Student: The target is a bacterial DNA-binding protein, and its site mixes many positive side chains with a few acidic and greasy ones. How does an antibody Fv complement such a patchwork?

The target sequence: MSKRSAALDTMPPSVLANLRALGEDLAIARKRRREPLRSWAQRIGVSEPTLIRMEKGDPSVSMGVYATALWMMGRAQVLAEIAAPEHDRGALEDAIRAAKSRSVRKRPPLYQLPSPTNGTSDVDT

The starting design: VH: QVQLVQSGAEVKKPGASVKVSCKASGYTFTHYDMHWVRQAPGQGLEWMGYIYPKYGVTKYNEKFRGKATMTSDTSASTAYMELSSLRSDDTAVYYCARDDLHEDHLAYWGQGTTVTVSS VL: DIVMTQSPSTLSASVGDRVTITCKASQDITNFLAWYQQKPGKAPKLLISDASKLQSGVPSRFSGSGSGTEFTLTISSLQPDDFATYFCQQYEFPPSTFGQGTKLEIK

Folding the sequences together gives this model.
């Protein structure tokens, strides 16, 4: 069996960077509450090594552990909104294209261009 | 035990680049951040950034973004820091330092690499 | 960036003296403050972490205190080996920042 999944081996650098930022912010939240690693890990239901890996943004830590850490700081509700259909720019841009002969059914982004852009000719508005 | 052994002193001309190495031993290299810290002659310490070798994730102090590039070779347990477009005010001692697994302070330090930039 | 201000910049003292070095943060850093000792030509050595946690192998005459924005390093009875430059470091928020240093000299 492989040491790591194919997804971990091919993860985009920007995803790794965002996970690191999340992990660091989760660590700050714990430290500001003056919580030692041991007690915080117990409340989340993980080992101290797993908590340390999460606080470094390790992508092999389960989404459930990250979600529980967000819950510990009162932020779990954001997970229900992250992928909400009204936030999906790709699907919104497809719907706009499909409705090009009629009025747009959803509000397009104020400061973004359609995702399948024609290169570098567009300018921010 | 934990050891960080840096490459030797470098003398460079303005406009050149230099790559400082930091070979780690006595611990699992991929499990800890490797930090870089600069100390100009007669001055204090400046945090430059870190690399997390397991995934190659870096974070830079904005002062050094574009000047410093941090990389690692996990098979050699070695971290690198490259300085580009050297100027005389890049003359300093450069340290690698490892964080503590449970703390974000710098528990283990390399011996330092003196980089001298002179015409 | 969080500015760490040490005082005094230079401190002259004799063996046996009790000395105190202070470090002020420009904003609340909780207790994420370390103290380092550096001798000429050597790398810094971690003395104290988390404001007050003495590191293994560091003599008990060293102690740290403080939280929030004000922190103190105390050496209760100065020894010849203690003449060095001392730095504080905050590590709560990137970029991590150091104080400018306090040089402890023989009087």
């Amino acid at each position: 069996m492989s040491k790591r999944s194919a997804a971990l081996d091919t993860m985009p650098p920007s995803v790794l960077a965002n996970l690191r930022a999340l992990g660091e912010d989760l660590a700050i939240a714990r430290k500001r509450r003056r919580e030692p690693l041991r007690s915080w890990a117990q409340r989340i239901g993980v080992s101290e090594p797993t908590l340390i890996r999460m606080e470094k943004g390790d992508p092999s830590v389960s989404m459930g552990v990250y979600a529980t850490a967000l819950w510990m700081m009162g932020r779990a509700q954001v997970l229900a909104e992250i992928a909400a259909p009204e936030h999906d720019r790709g699907a919104l841009e497809d719907a706009i294209r499909a409705a090009k002969s009629r009025s747009v059914r959803k509000r397009p982004p104020l400061y973004q261009l359609p995702s399948p852009t024609n290169g570098t000719s567009d300018v921010d508005t | 035990q934990v050891q960080l052994v840096q490459s030797g002193a470098e003398v460079k001309k303005p406009g050149a680049s230099v790559k400082v190495s930091c070979k780690a031993s006595g611990y699992t290299f991929t499990h800890y951040d490797m930090h870089w810290v600069r100390q100009a002659p007669g001055q204090g310490l400046e945090w430059m950034g870190y690399i997390y070798p397991k995934y190659g994730v870096t974070k830079y102090n904005e002062k050094f973004r574009g000047k410093a590039t941090m990389t690692s070779d996990t098979s050699a347990s070695t971290a690198y820091m490259e300085l580009s477009s050297l100027r005389s005010d890049d003359t300093a001692v450069y340290y690698c330092a490892r964080d503590d697994l449970h703390e974000d302070h710098l528990a283990y330090w390399g011996q330092g690499t003196t980089v001298t930039v002179s015409s | 960036d969080i500015v760490m201000t040490q005082s005094p910049s230079t401190l002259s003292a004799s063996v046996g003296d009790r000395v105190t070095i202070t470090c002020k943060a420009s904003q609340d850093i909780t207790n994420f403050l370390a103290w380092y000792q550096q001798k000429p030509g050597k790398a810094p050595k971690l003395l104290i972490s988390d404001a007050s946690k003495l590191q293994s192998g560091v003599p008990s005459r060293f102690s740290g205190s403080g939280s929030g924005t004000e922190f103190t390093l105390t050496i209760s009875s100065l020894q010849p080996d203690d003449f060095a430059t001392y730095f504080c470091q905050q590590y709560e928020f990137p970029p991590s920042t150091f104080g400018q240093g306090t040089k402890l000299e023989i009087k």

Tutor: We can compare mutants, though every structure and binding change here is computed from modelled interfaces, not measured. HC and LC mark the binder's heavy and light chains, each numbered sequentially rather than by an antibody scheme.

Student: True or false: with HC Y50D+H102W plus LC F32W, the binder binds less well than the start.

Tutor: True, predicted binding is far worse. Originally HC Y50 hydrogen-bonds to target R20 and E24, HC H102 rests against target L37 and I52, and LC F32 against target K31. The mutant cannot be placed reliably, so the cause is unclear. We keep the start.

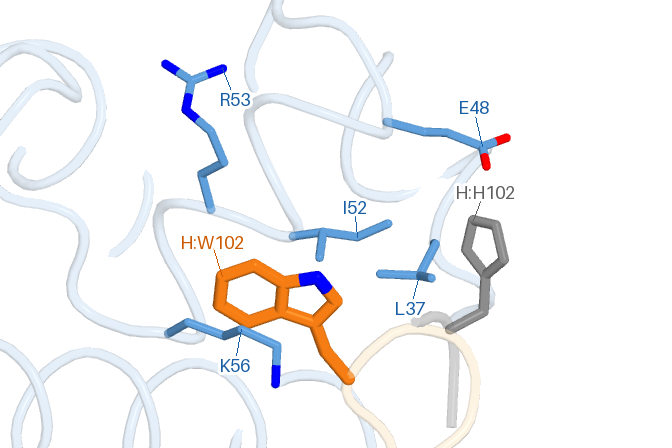
HC H102W near target L37 and I52, with the old side chain gray, the new one orange and target residues blue. Only one of the repeated predictions is pictured each time, with dashes for its possible hydrogen bonds; the discussion ignores those that don't recur across predictions.

Student: Does HC Y50E plus LC T30A+F93W weaken the interaction?

Tutor: Yes, severely in the prediction, with no dependable binding geometry. LC T30 and F93 only graze target R32, so I suspect HC Y50E, which replaces a hydrogen-bonding ring with an acid near target E24.

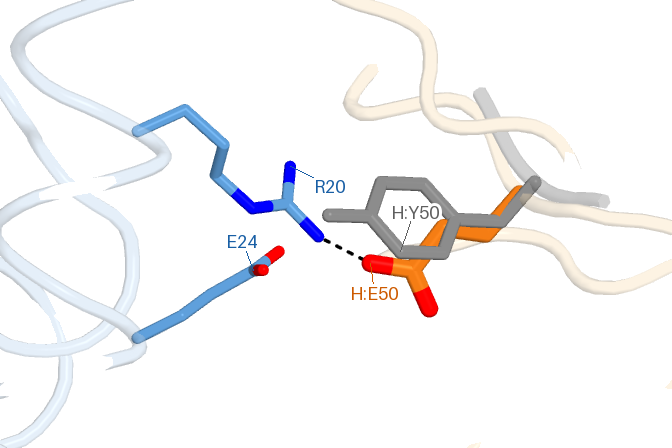
HC Y50E beside target R20 and E24.

Student: Is HC H102V plus LC E92L+P94F likely to make the binder stickier?

Tutor: Yes, it is predicted to be far stickier, and becomes the best design so far. HC V102 still sits against target L37 and I52. In the third LC binding loop, L92 trades a salt bridge with target R32 for packing against target K31, while F94 reaches target E24, where proline had no lasting contact. HC Y50 also settles against E24, although HC D99 loses its bridge to target K56. Charged side chains have greasy stems, and covering them may help, but no mutation can be credited alone.

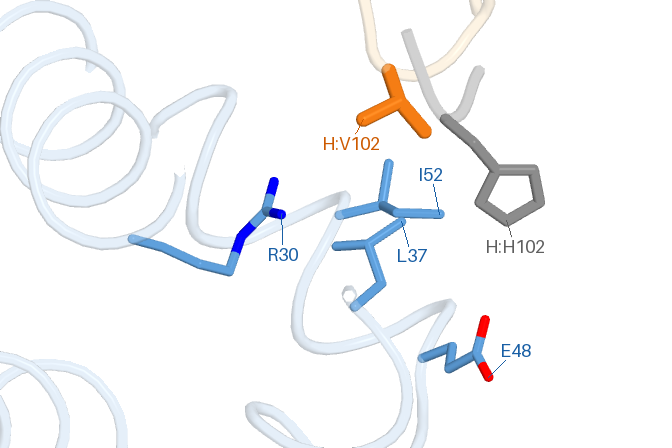
HC H102V beside target L37 and I52.

Student: Building on that, does the HC K54D+V57N+L101F mutant hold on as well?

Tutor: No, its computed hold is far poorer, and its position uncertain. HC K54 had paired with target D58, which aspartate would probably repel. HC V57 had covered target L16 and R20, a job less suited to polar asparagine. The effect of HC F101 is unresolved.

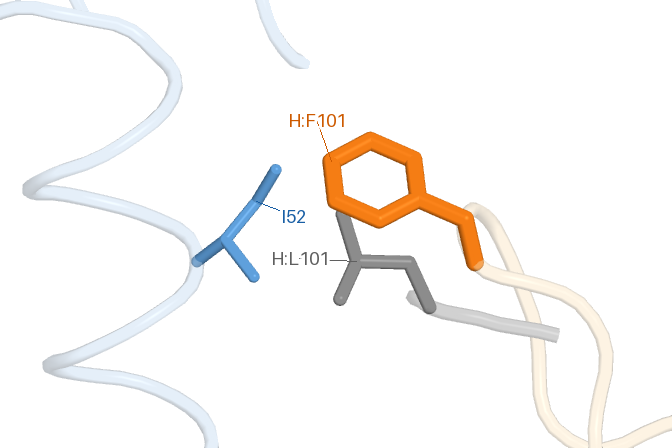
HC L101F beside target I52.

Student: True or false: HC Y52N+Y55A plus LC D28A falls short of the best design so far.

Tutor: True, by a wide predicted margin, and no credible complex emerges. In the second HC binding loop, Y52 leans on target K56, while Y55 covers target L16, D58 and P59 and hydrogen-bonds to D58. Losing those rings probably outweighs losing LC D28, which only brushes target R34.

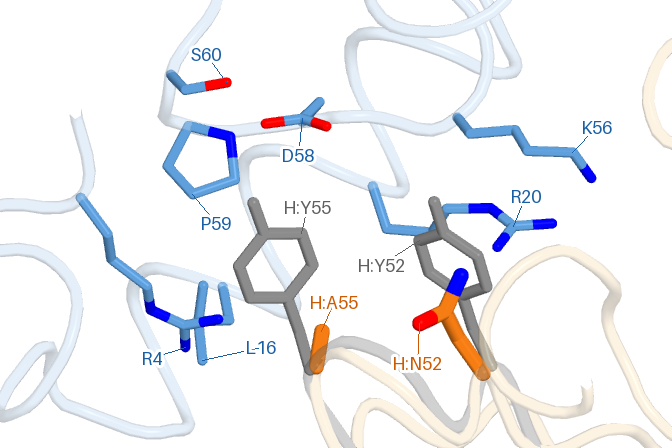
HC Y52N+Y55A among target L16, K56, D58 and P59.

Student: Does HC Y50G plus LC T30V weaken the interaction?

Tutor: Yes, the modelled interaction weakens greatly. LC V30 meets target R34 as threonine did, but HC G50 has no side chain to engage target R20 and E24. The binder shifts, and LC F94 leaves E24 while HC K59 packs against it. The missing tyrosine is the likelier cause.

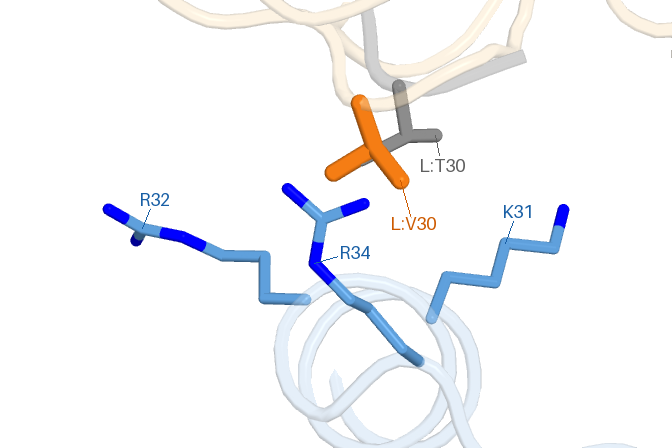
LC T30V near target K31, R32 and R34.

Student: Is HC Y50W+Y52Q plus LC L92Q likely to be stickier?

Tutor: No, it is expected to be much less sticky, with no trustworthy placement. Tryptophan lacks the hydroxyl of HC Y50, and the polar glutamines may cover the stems of target K56 and K31 poorly.

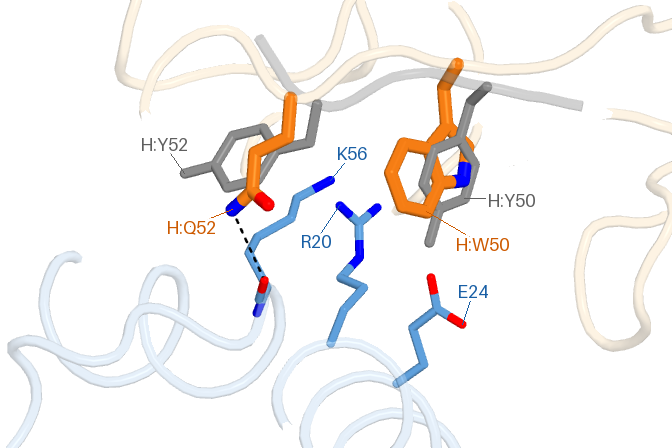
HC Y50W+Y52Q near target R20, E24 and K56.

Student: Does HC D33W+Y55F plus LC T30D still hold on as well?

Tutor: No, the predicted grip is far weaker. The mutations remove the acid bridging HC D33 to target R20 and K56, delete the HC Y55 hydroxyl near target D58, and alter the residue against target R34. Without a reliable structure, I can only suspect the lost polar bonds.

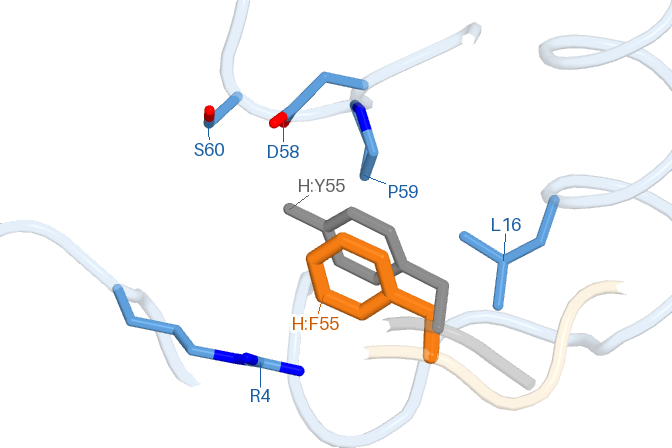
HC Y55F near target L16, D58 and P59.

Student: True or false: with HC Y50G+Y55N, the binder no longer binds as well.

Tutor: True, computed binding drops sharply, leaving no convincing arrangement. Both tyrosines combine packing with hydrogen bonding, around target R20 and D58 respectively, and these smaller residues probably cannot do both jobs.

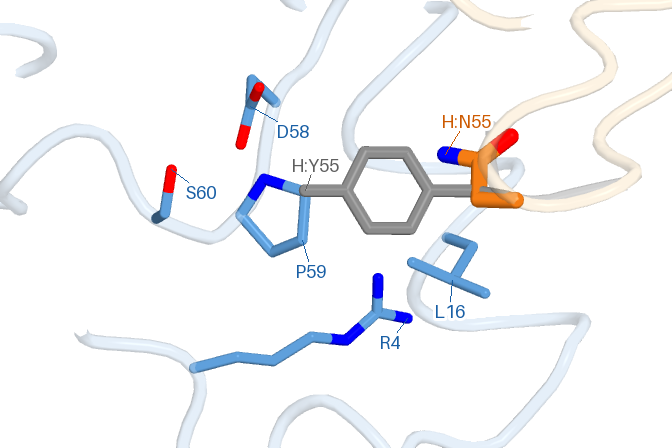
HC Y55N near target L16, D58 and P59.

Student: Does HC Y52F+K59A weaken the interaction?

Tutor: Yes, the predicted loss is large. HC F52 still lies against target K56, but HC A59 gives up the salt bridge to target E24, and LC F94 loses E24 too. That points toward the lysine's removal, without isolating it.

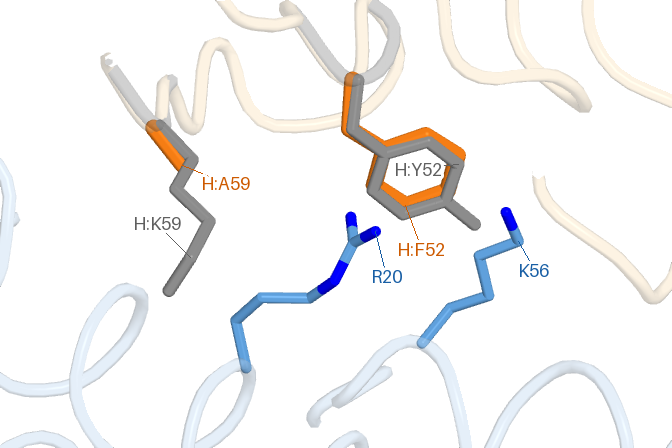
HC Y52F+K59A with target R20 and K56.

Student: Is HC H31D plus LC F32Q likely to make the binder stickier?

Tutor: Yes, it is predicted to be stickier, and we carry it forward as the best design so far. HC D31 only skims target K56, as histidine did, and LC Q32 touches target K31 less than phenylalanine did. Elsewhere, LC D28 gains a salt bridge to target R34. Extra negative charge may suit this basic site, but the mutated residues' contacts explain little.

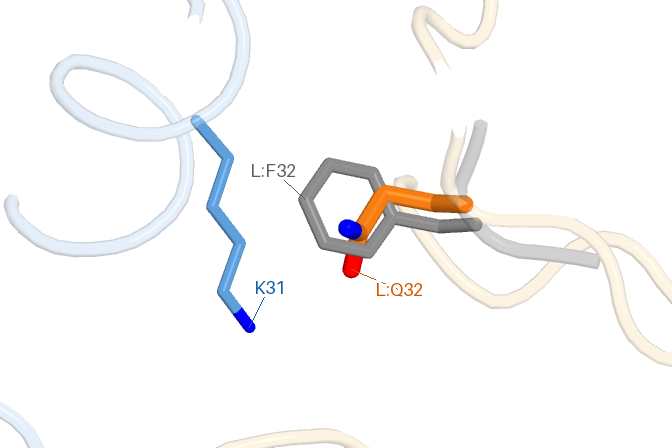
LC F32Q beside target K31.

Student: With LC D28S+L92K added, does it hold on as well?

Tutor: No, it holds far less well in the model, which finds no secure placement. Serine cannot keep that bridge to target R34, and lysine brings positive charge where leucine nestled against target I28 and K31. Either could hurt.

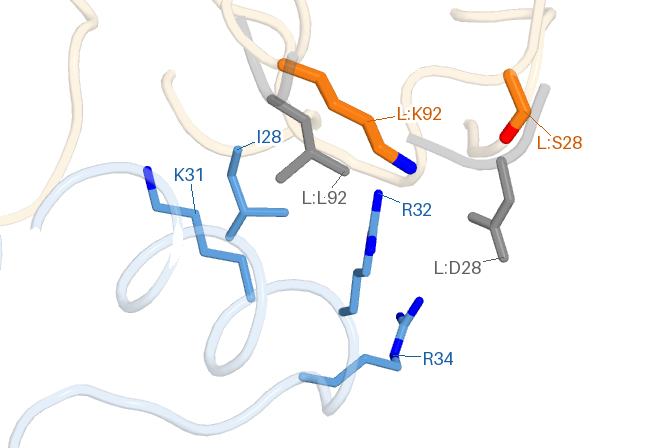
LC D28S+L92K near target I28, K31, R32 and R34.

Student: True or false: HC Y52W+E103D plus LC F93I binds less well than the best design so far.

Tutor: False; predicted binding improves, and it takes over that role. HC W52 keeps target K56 and extends to target D58, HC D103 preserves the bridge to target K31, and LC I93 largely withdraws from target I28 and R32. HC D31 gains a backbone hydrogen bond with K56, and LC Q32 now bonds and packs with K31. However, HC V102 loses a backbone bond to K31, and HC Y50 its packing against target E24. The broader ring may contribute, but the mutations come together.

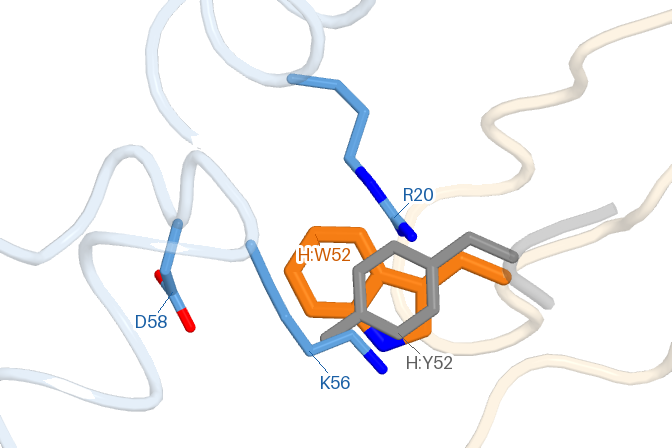
HC Y52W near target R20, K56 and D58.

Student: Does HC K54V+V57Y plus LC L92M weaken the interaction?

Tutor: Yes, the computed interaction is much weaker. LC M92 keeps leucine's partners, HC Y57 adds target A17 to L16 and R20, and HC W52 gains target R20 and G57. But HC V54 exchanges the salt bridge to target D58 for a backbone hydrogen bond with target R4. Perhaps extra packing cannot repay that lost charge pair.

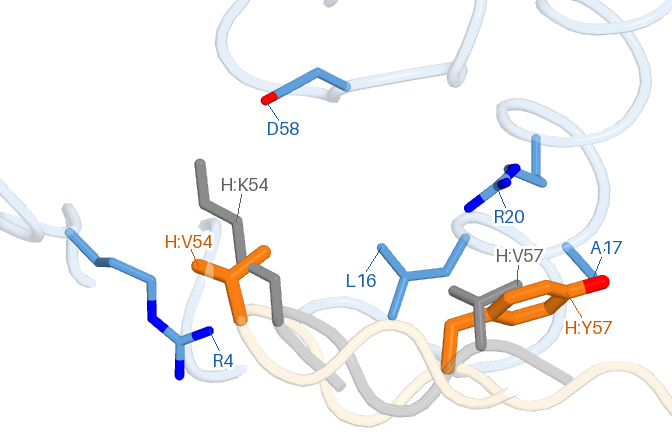
HC K54V+V57Y among target R4, L16, A17, R20 and D58.

Student: Which design ranks highest overall?

Tutor: The one carrying HC H31D+Y52W+H102V+E103D and LC F32Q+E92L+F93I+P94F, predicted to bind far better than the start.

Its sequence: VH: QVQLVQSGAEVKKPGASVKVSCKASGYTFTDYDMHWVRQAPGQGLEWMGYIWPKYGVTKYNEKFRGKATMTSDTSASTAYMELSSLRSDDTAVYYCARDDLVDDHLAYWGQGTTVTVSS VL: DIVMTQSPSTLSASVGDRVTITCKASQDITNQLAWYQQKPGKAPKLLISDASKLQSGVPSRFSGSGSGTEFTLTISSLQPDDFATYFCQQYLIFPSTFGQGTKLEIK

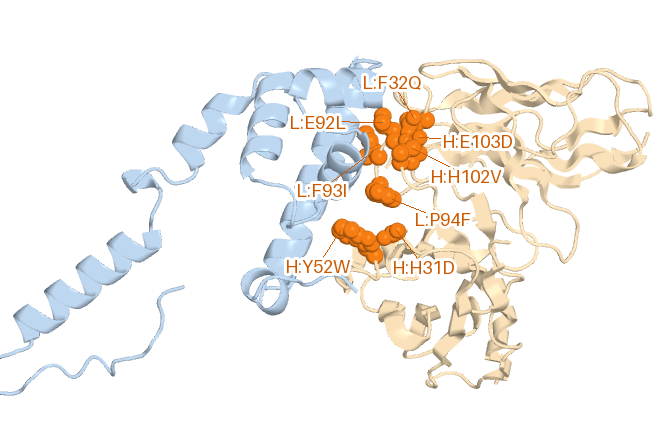
The whole final complex, with the target pale blue, the binder pale orange and side chains differing from the start as orange spheres.

Student: So what does this target want from a binder?

Tutor: The predictions favor matching charges locally. Acids at HC 33, HC 103 and LC 28 face target R20 and K56, K31, and R34 respectively, while lysines at HC 54 and 59 answer target D58 and E24. They favor tyrosines at HC 50 and 55 for packing with hydrogen bonding, and broad rings at HC 52 and LC 94 against charged side chains. Valines at HC 57 and 102 and leucine at LC 92 cover the greasy spots around target L16, I52 and I28.

They disfavor mutants that replace those tyrosines, remove those lysines or the HC 33 acid, or put positive charge beside target K31. Since every mutant combines mutations, each single-position preference remains an inference.